# Reading the interface between an antibody Fv and glutaredoxin

The starting design is an antibody Fv modelled against glutaredoxin from Gammaproteobacteria.

Target: MKNIKVLGSGCANCRKTCQVIEEVAFDAGETIQLEKVDAIEEIARYGILRTPGVVMDGKVVHSGGVPEREKVAQWFAHH

Starting design: VH: EVQLVQSGAEVKKPGSSVKVSCKASGYTETKFAASWVRQAPGQGLEWMGVIDTRFDEINYAQKFQGRVTITADESTSTAYMELSSLRSEDTAVYYCARIVTRGGHLSTYWGQGTLVTVSS VL: NFMLTQPHSVSESPGKTVTISCTRSSGSIGSDLLQWYQQRPGSAPTTVIYEFKRRMSGVPDRFSGSIDSSSNSASLTISGLKTEDEADYYCQSNDFEDPRLVFGGGTKLTVL

Folding the sequences together gives this model.
Amino acid sequence: MKNIKVLGSGCANCRKTCQVIEEVAFDAGETIQLEKVDAIEEIARYGILRTPGVVMDGKVVHSGGVPEREKVAQWFAHH
Amino acid sequence: EVQLVQSGAEVKKPGSSVKVSCKASGYTETKFAASWVRQAPGQGLEWMGVIDTRFDEINYAQKFQGRVTITADESTSTAYMELSSLRSEDTAVYYCARIVTRGGHLSTYWGQGTLVTVSS
Amino acid sequence: NFMLTQPHSVSESPGKTVTISCTRSSGSIGSDLLQWYQQRPGSAPTTVIYEFKRRMSGVPDRFSGSIDSSSNSASLTISGLKTEDEADYYCQSNDFEDPRLVFGGGTKLTVL
């Protein structure tokens, strides 16, 4: 099971990002726990400059814009 | 104690380009984020763009889209801003602003500024 | 897109307290990180306050930041004013959604 945080204020791109991650994880047969983080001080702790940000198992893997499905698939491959 | 040192003042002709550098010292991380901000004489601060080398992310203000190029050299901890097709209204002090994560907080350090004068 | 509005100028006597406002035009003032910069004439800006109310290292505790959701604004408060505090002050927010830095127009503080 992978722990994923989506950093952002709940904007449309943040919601789309959650949806893309859930869809790609389902297609890959991956079990995930997805958390939305909208507390601005917690987001600042990760040092990103653009939302949505994505943190997988404590590591920032994405900052800014809705990630491409192919990029998200790579997060689940070989790891 | 992060210190940012920018390249020296420049005098340019209309239609030419300028490239300003901003080197950090006292900060040893190879990945960094830097914004470029300018200030025309007697005016406020105007954001031009930002680079974040952690994610290969570059964003430009719409006003400068197509004229500004921001790059970085991680090995020297140096950010660059190039502004092309210069006009007299581009006369300003150009600042770099390095965004630093410290103790889980974001803070900003400023370079000393680079005066670019555009005149014929 | 939002704007940050500051008064053009404020003035106050040494030893007194001044508050500089920064009003956000749309969306909540607390939705994006907010900084305060000090710029003395002929000098680069320096960070005084970051993340709404955190003081930069070396900044005296007579400088404080706050936000007020009812007026949708941030404030920089300087108590015990000194002549050395005479400068331009800028607020700035990060627009994380539409990636850009948003600056207020700046406030000239005069210490009489």

Numbering is sequential along each chain. Binder residues are marked VH or VL, and unmarked residues belong to the target.

VH gathers around Leu49 in a target loop and reaches the strand running from Val60 to Ser63. VL covers Ile40 and Ala44 on a helix, along with loop residues Cys11 and Leu49 to Thr51. All structures and effects of sequence changes described here come from computer predictions, and none has been measured.

## 1. VH Glu57Asn

Problem: VH Glu57, in CDR-H2, forms a salt bridge with Arg50. Is predicted binding lower or higher after Glu57Asn?

Solution: Neither; it is essentially the same, so the start remains the working design. Asparagine hydrogen-bonds to the Ser63 backbone, which may offset the lost salt bridge.

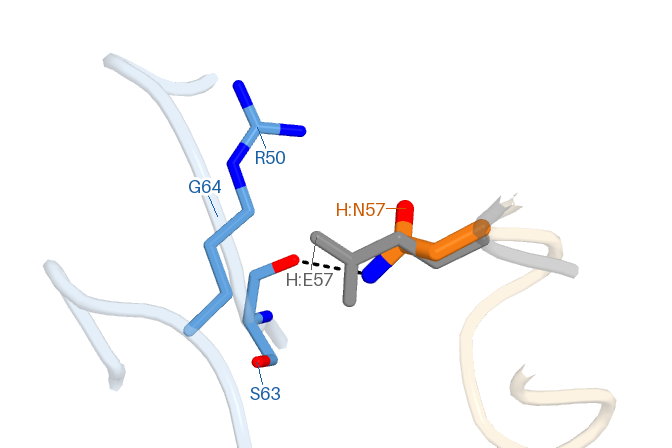
VH Glu57Asn with Arg50, Ser63 and Gly64, showing the old side chain in gray, the new in orange and target residues in blue. The close-ups each come from a single predicted structure, whose polar contacts are dashed; the description keeps to bonds found in a majority of the models.

## 2. VH Leu106Tyr

Problem: VH Leu106, in CDR-H3, rests against Gly47. What is the likely effect of Leu106Tyr?

Solution: Likely no real change, and leucine stays. Tyrosine only grazes Leu49, and the VH Glu57 salt bridge disappears. The larger ring seems to find no snug fit along this loop.

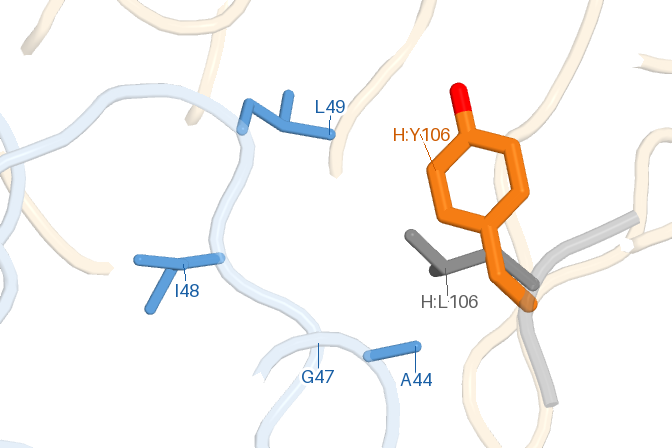
VH Leu106Tyr with Ala44, Gly47, Ile48 and Leu49.

## 3. VL Pro99Phe

Problem: VL Pro99, in CDR-L3, lies against Arg50. What does Pro99Phe do to predicted affinity?

Solution: It raises it greatly, and this mutant becomes the working design. Phenylalanine contacts Leu49 as well as Arg50, probably shielding more of that hydrophobic leucine from water. Elsewhere, VH Leu106 reaches Ala44 and VH Phe55 loses touch with His62.

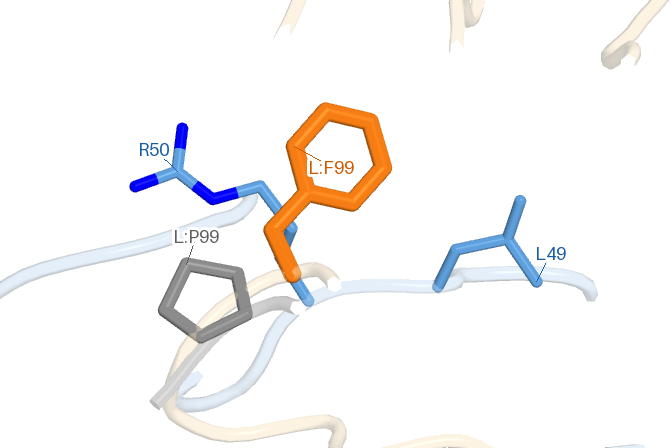
VL Pro99Phe with Leu49 and Arg50.

## 4. VL Gly30Tyr

Problem: VL Gly30, in CDR-L1, is just within reach of Ile40. Would Gly30Tyr be expected to bind better or worse than the working design?

Solution: About the same, so glycine stays. Tyrosine also only brushes Ile40, suggesting that it sits too far out to help. Meanwhile, VL Glu97 picks up contact with Cys11, and VH Glu57 loses its packing against Arg50.

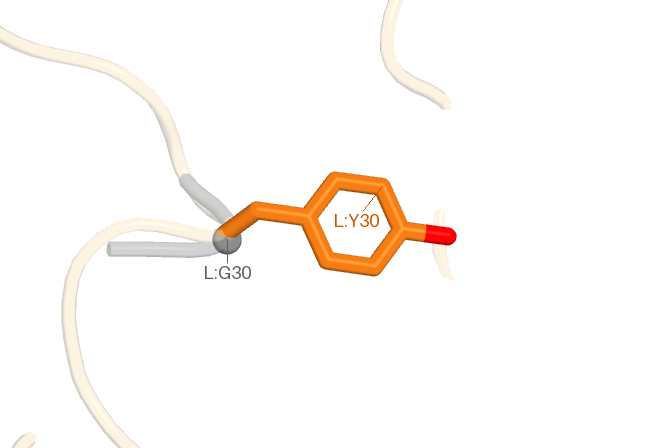
VL Gly30Tyr, with no target residue close enough to draw.

## 5. VH Glu57Asn

Problem: With VL Phe99 in place, VH Glu57 lies against Arg50 and forms a salt bridge with it. Does Glu57Asn bring about stronger predicted binding?

Solution: Yes, and the replacement is carried forward. Asparagine now hydrogen-bonds to Arg50 as well as the Ser63 backbone, while VH Phe55 regains His62 and VL Glu97 meets Cys11. The same replacement is neutral alongside VL Pro99, so VL Phe99 may position Arg50 to suit the shorter amide.

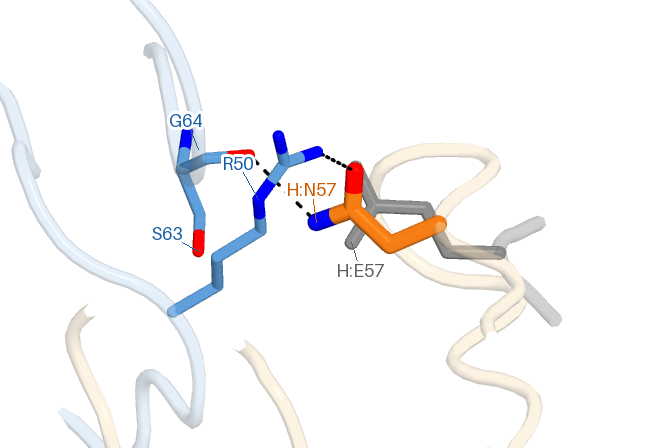
VH Glu57Asn with Arg50, Ser63 and Gly64.

## 6. VL Leu33Ile

Problem: VL Leu33, in CDR-L1, sits on the helix at Ile40 and Ala44. Is modelled binding lower or higher after Leu33Ile?

Solution: Neither, and leucine is retained. Isoleucine covers the same residues, so this patch apparently accepts either hydrophobic shape. Added contacts elsewhere, including VL Phe96 with Ile48, bring no clear benefit.

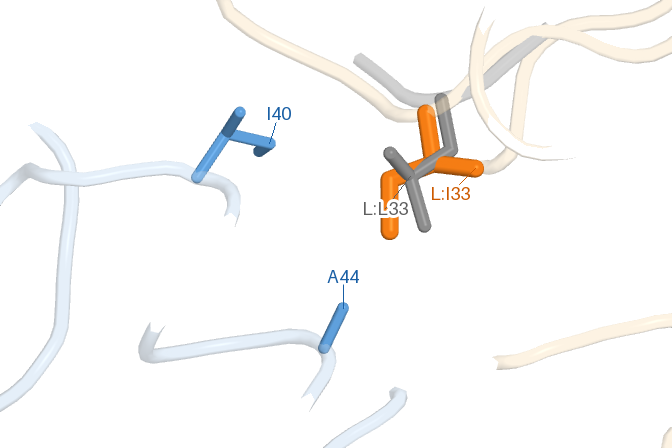
VL Leu33Ile with Ile40 and Ala44.

## 7. VH Phe55Thr

Problem: VH Phe55, in CDR-H2, spans Val60, His62 and Ser63. What is the likely effect of Phe55Thr?

Solution: A loss in binding is predicted, so phenylalanine stays. Threonine reaches only Ser63, and VL Leu33 loses Ala44. A small polar side chain probably cannot cover the strand as the broad ring does.

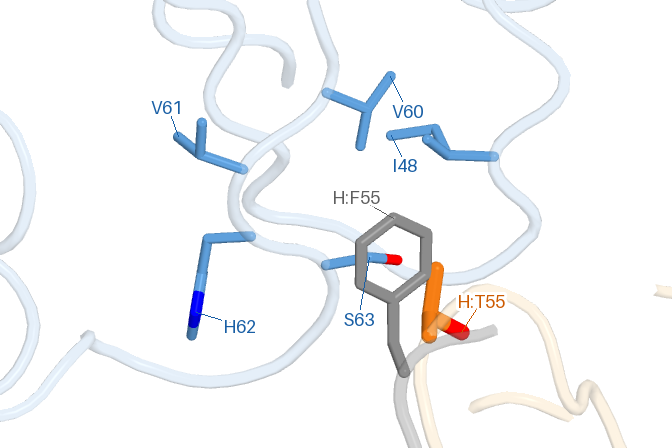
VH Phe55Thr with Ile48 and Val60 to Ser63.

## 8. VL Gly30Leu

Problem: VL Gly30 still makes glancing contact with Ile40. What does Gly30Leu do to computed affinity?

Solution: It leaves it about where it is, and the working design stands. Leucine hardly reaches Ile40, although VL Phe96 gains Ile48. Neither aromatic nor aliphatic bulk seems useful at this edge.

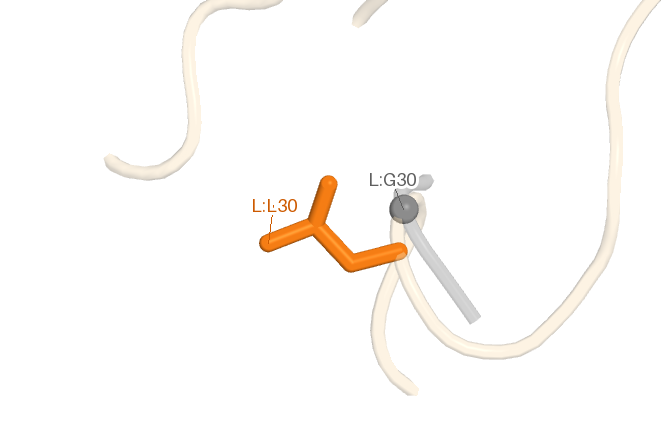
VL Gly30Leu, with no target residue near enough to show.

## 9. VL Glu97Leu

Problem: VL Glu97, in CDR-L3, leans on Cys11. Would Glu97Leu be expected to bind better or worse than the working design?

Solution: About the same, so glutamate remains. Leucine gives up Cys11 and merely skims Thr51, which suggests that neither the charge nor the Cys11 contact contributes much.

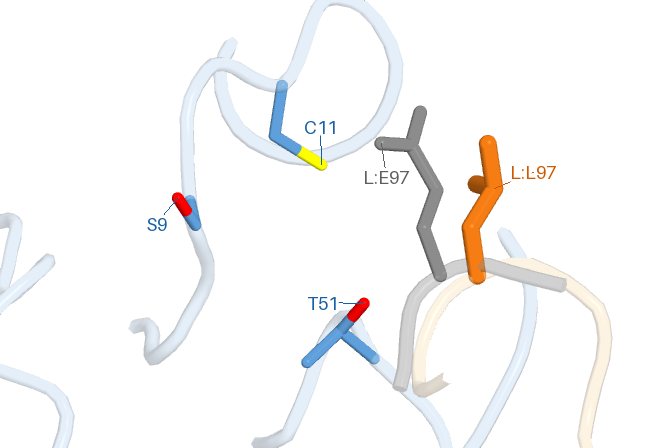
VL Glu97Leu with Ser9, Cys11 and Thr51.

## 10. VH Thr101His

Problem: VH Thr101, in CDR-H3, lightly brushes Gly47. Does Thr101His bring about stronger predicted binding?

Solution: Yes, and histidine joins the working design. It hydrogen-bonds to the backbone of Ala44, Arg45 and Gly47 and nestles against Tyr46 and Gly47. Helix ends often expose backbone carbonyls, which may explain why a longer hydrogen-bond donor suits this spot. Elsewhere, VL Phe96 gains Ile48 and VH Leu106 leaves Ala44.

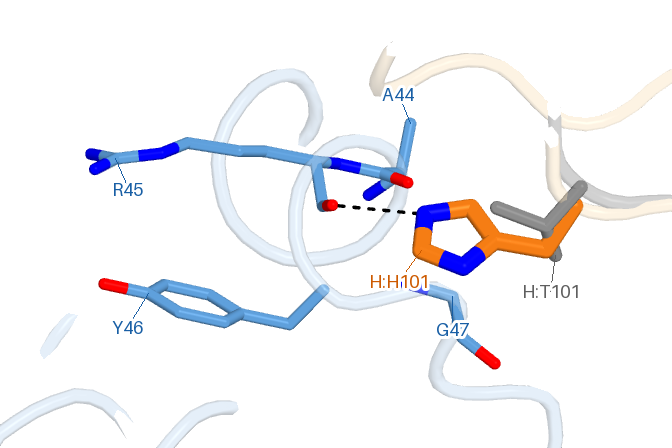
VH Thr101His with Ala44, Arg45, Tyr46 and Gly47.

## 11. VH Asp52Lys

Problem: VH Asp52, in CDR-H2, sits against Leu49. Is predicted binding lower or higher after Asp52Lys?

Solution: Far lower, so aspartate stays. The mutant cannot be placed reliably on the target, leaving no contacts to explain the result. Possibly the long, positive lysine crowds Leu49 or repels nearby Arg50.

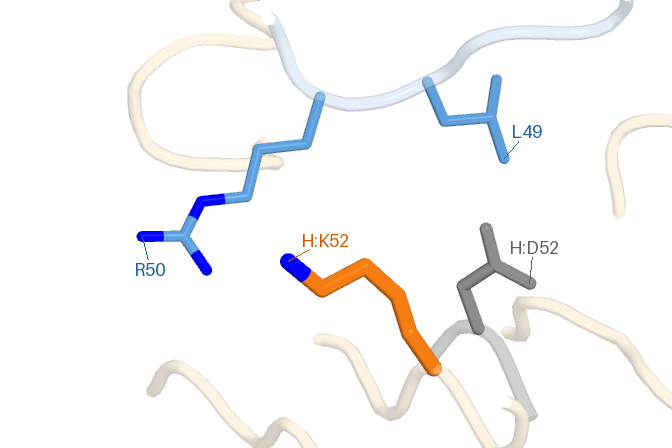
VH Asp52Lys laid onto the working design's pose, with Leu49 and Arg50.

## 12. VL Glu97Asp

Problem: VL Glu97 still contacts Cys11. What is the likely effect of shortening it with Glu97Asp?

Solution: Likely no real change, and the replacement is set aside. Aspartate trades the Cys11 contact for a hydrogen bond to Thr51, and VH Phe55 adds Val61. The new bond may do little more than replace one with water.

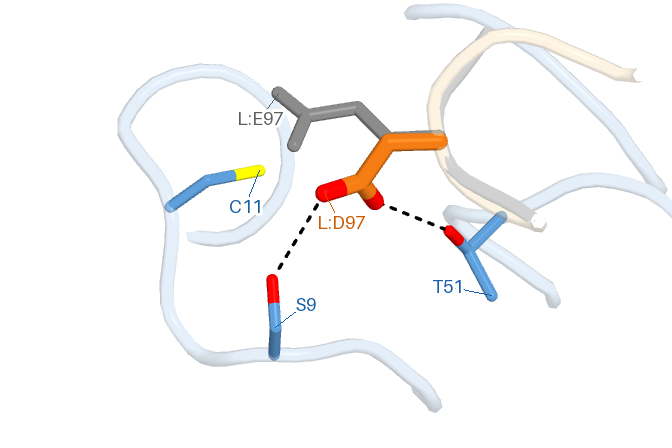
VL Glu97Asp with Ser9, Cys11 and Thr51.

## 13. VL Glu97Leu

Problem: VL Glu97 rests on Cys11 in a working design that now includes VH His101. What does Glu97Leu do to predicted affinity here?

Solution: It leaves it essentially alone, and glutamate stays. Leucine again only grazes Thr51, while VH Phe55 adds Val61. VL position 97 appears indifferent among the side chains tried.

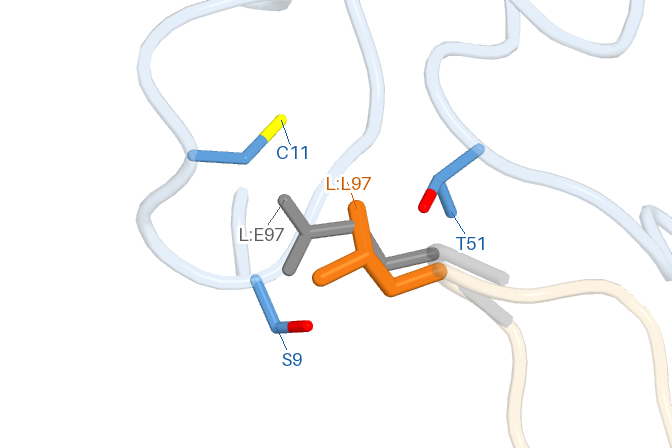
VL Glu97Leu beside Ser9, Cys11 and Thr51.

## 14. VL Phe99Ala

Problem: VL Phe99 covers Leu49 and Arg50. Would Phe99Ala be expected to bind better or worse than the working design?

Solution: Worse, so phenylalanine is kept. Alanine touches Arg50 but misses Leu49, and VH Asn57 loses its hydrogen bond to Arg50, though VH Leu106 regains Ala44. Together with the proline comparison, this suggests that the ring both buries Leu49 and steadies Arg50.

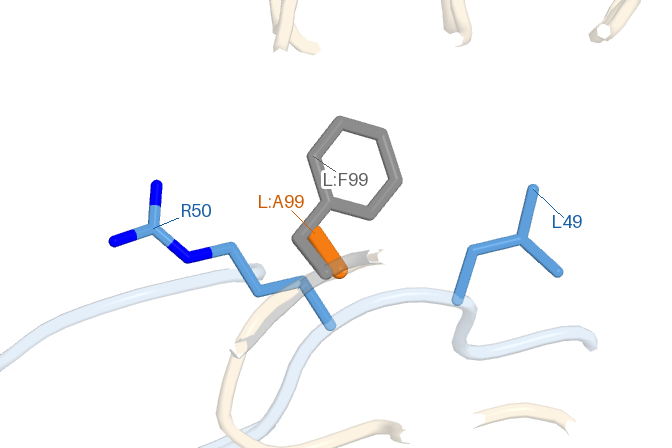
VL Phe99Ala with Leu49 and Arg50.

## 15. VL Phe96Met

Problem: VL Phe96, in CDR-L3, contacts Ile40, Ile43, Ile48, Leu49 and Thr51, and its backbone hydrogen-bonds to that of Thr51. Does Phe96Met bring about stronger predicted binding?

Solution: No; it roughly matches the working design, which is retained. Methionine keeps Ile43, Leu49, Thr51 and the backbone bond but loses Ile40 and Ile48. VH His101 also loses its bonds to Ala44 and Gly47. A flexible hydrophobic side chain may preserve enough of the fit, though the contacts do not explain why these losses cost so little.

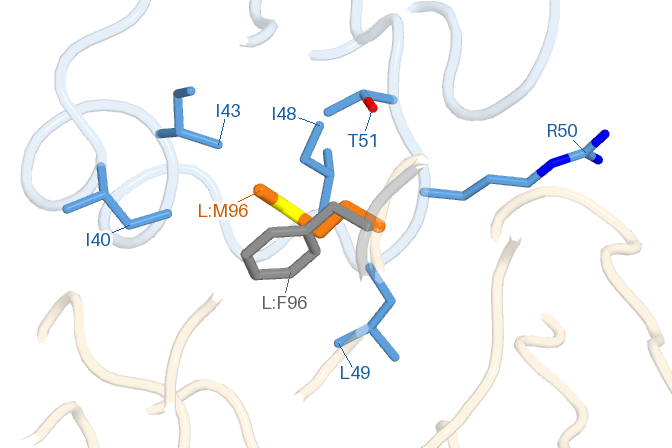
VL Phe96Met with Ile40, Ile43 and Ile48 to Thr51.

## What this target wants from a binder

The best design overall carries VL Pro99Phe, VH Glu57Asn and VH Thr101His. It is predicted to bind far better than the start, and its interface is modelled with confidence.

Final design: VH: EVQLVQSGAEVKKPGSSVKVSCKASGYTETKFAASWVRQAPGQGLEWMGVIDTRFDNINYAQKFQGRVTITADESTSTAYMELSSLRSEDTAVYYCARIVHRGGHLSTYWGQGTLVTVSS VL: NFMLTQPHSVSESPGKTVTISCTRSSGSIGSDLLQWYQQRPGSAPTTVIYEFKRRMSGVPDRFSGSIDSSSNSASLTISGLKTEDEADYYCQSNDFEDFRLVFGGGTKLTVL

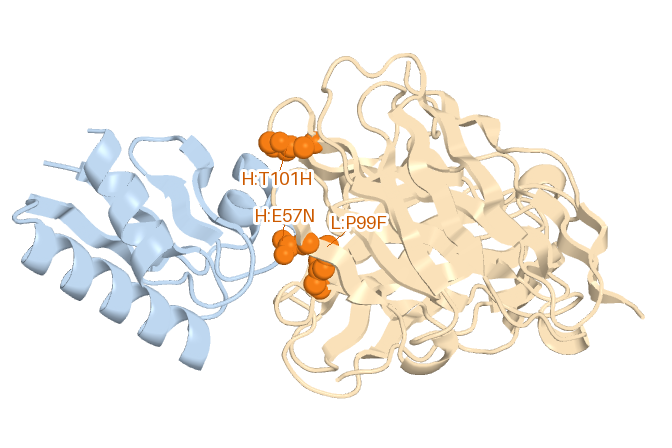
The final complex, with the target in pale blue, the binder in pale orange and side chains that differ from the start as orange spheres.

The predictions favor enclosing the loop from Gly47 to Thr51, especially Leu49. That calls for a large hydrophobic ring at VL 99 and either phenylalanine or methionine at VL 96. On the flanks, they favor an aromatic ring at VH 55 across the strand and accept leucine or isoleucine at VL 33 against the helix. VH Arg54, VH Ile99 and VL Phe52 also make contact, but their importance is untested.

The favored polar side chains reach exposed target backbone: histidine at VH 101 by the helix end, and asparagine at VH 57 by Ser63, provided VL Phe99 is present. The replacements tried at VL 30, VL 97 and VH 106 make little difference. The predictions argue against shrinking VH Phe55 or VL Phe99, and most strongly against putting lysine in place of the short, acidic VH Asp52.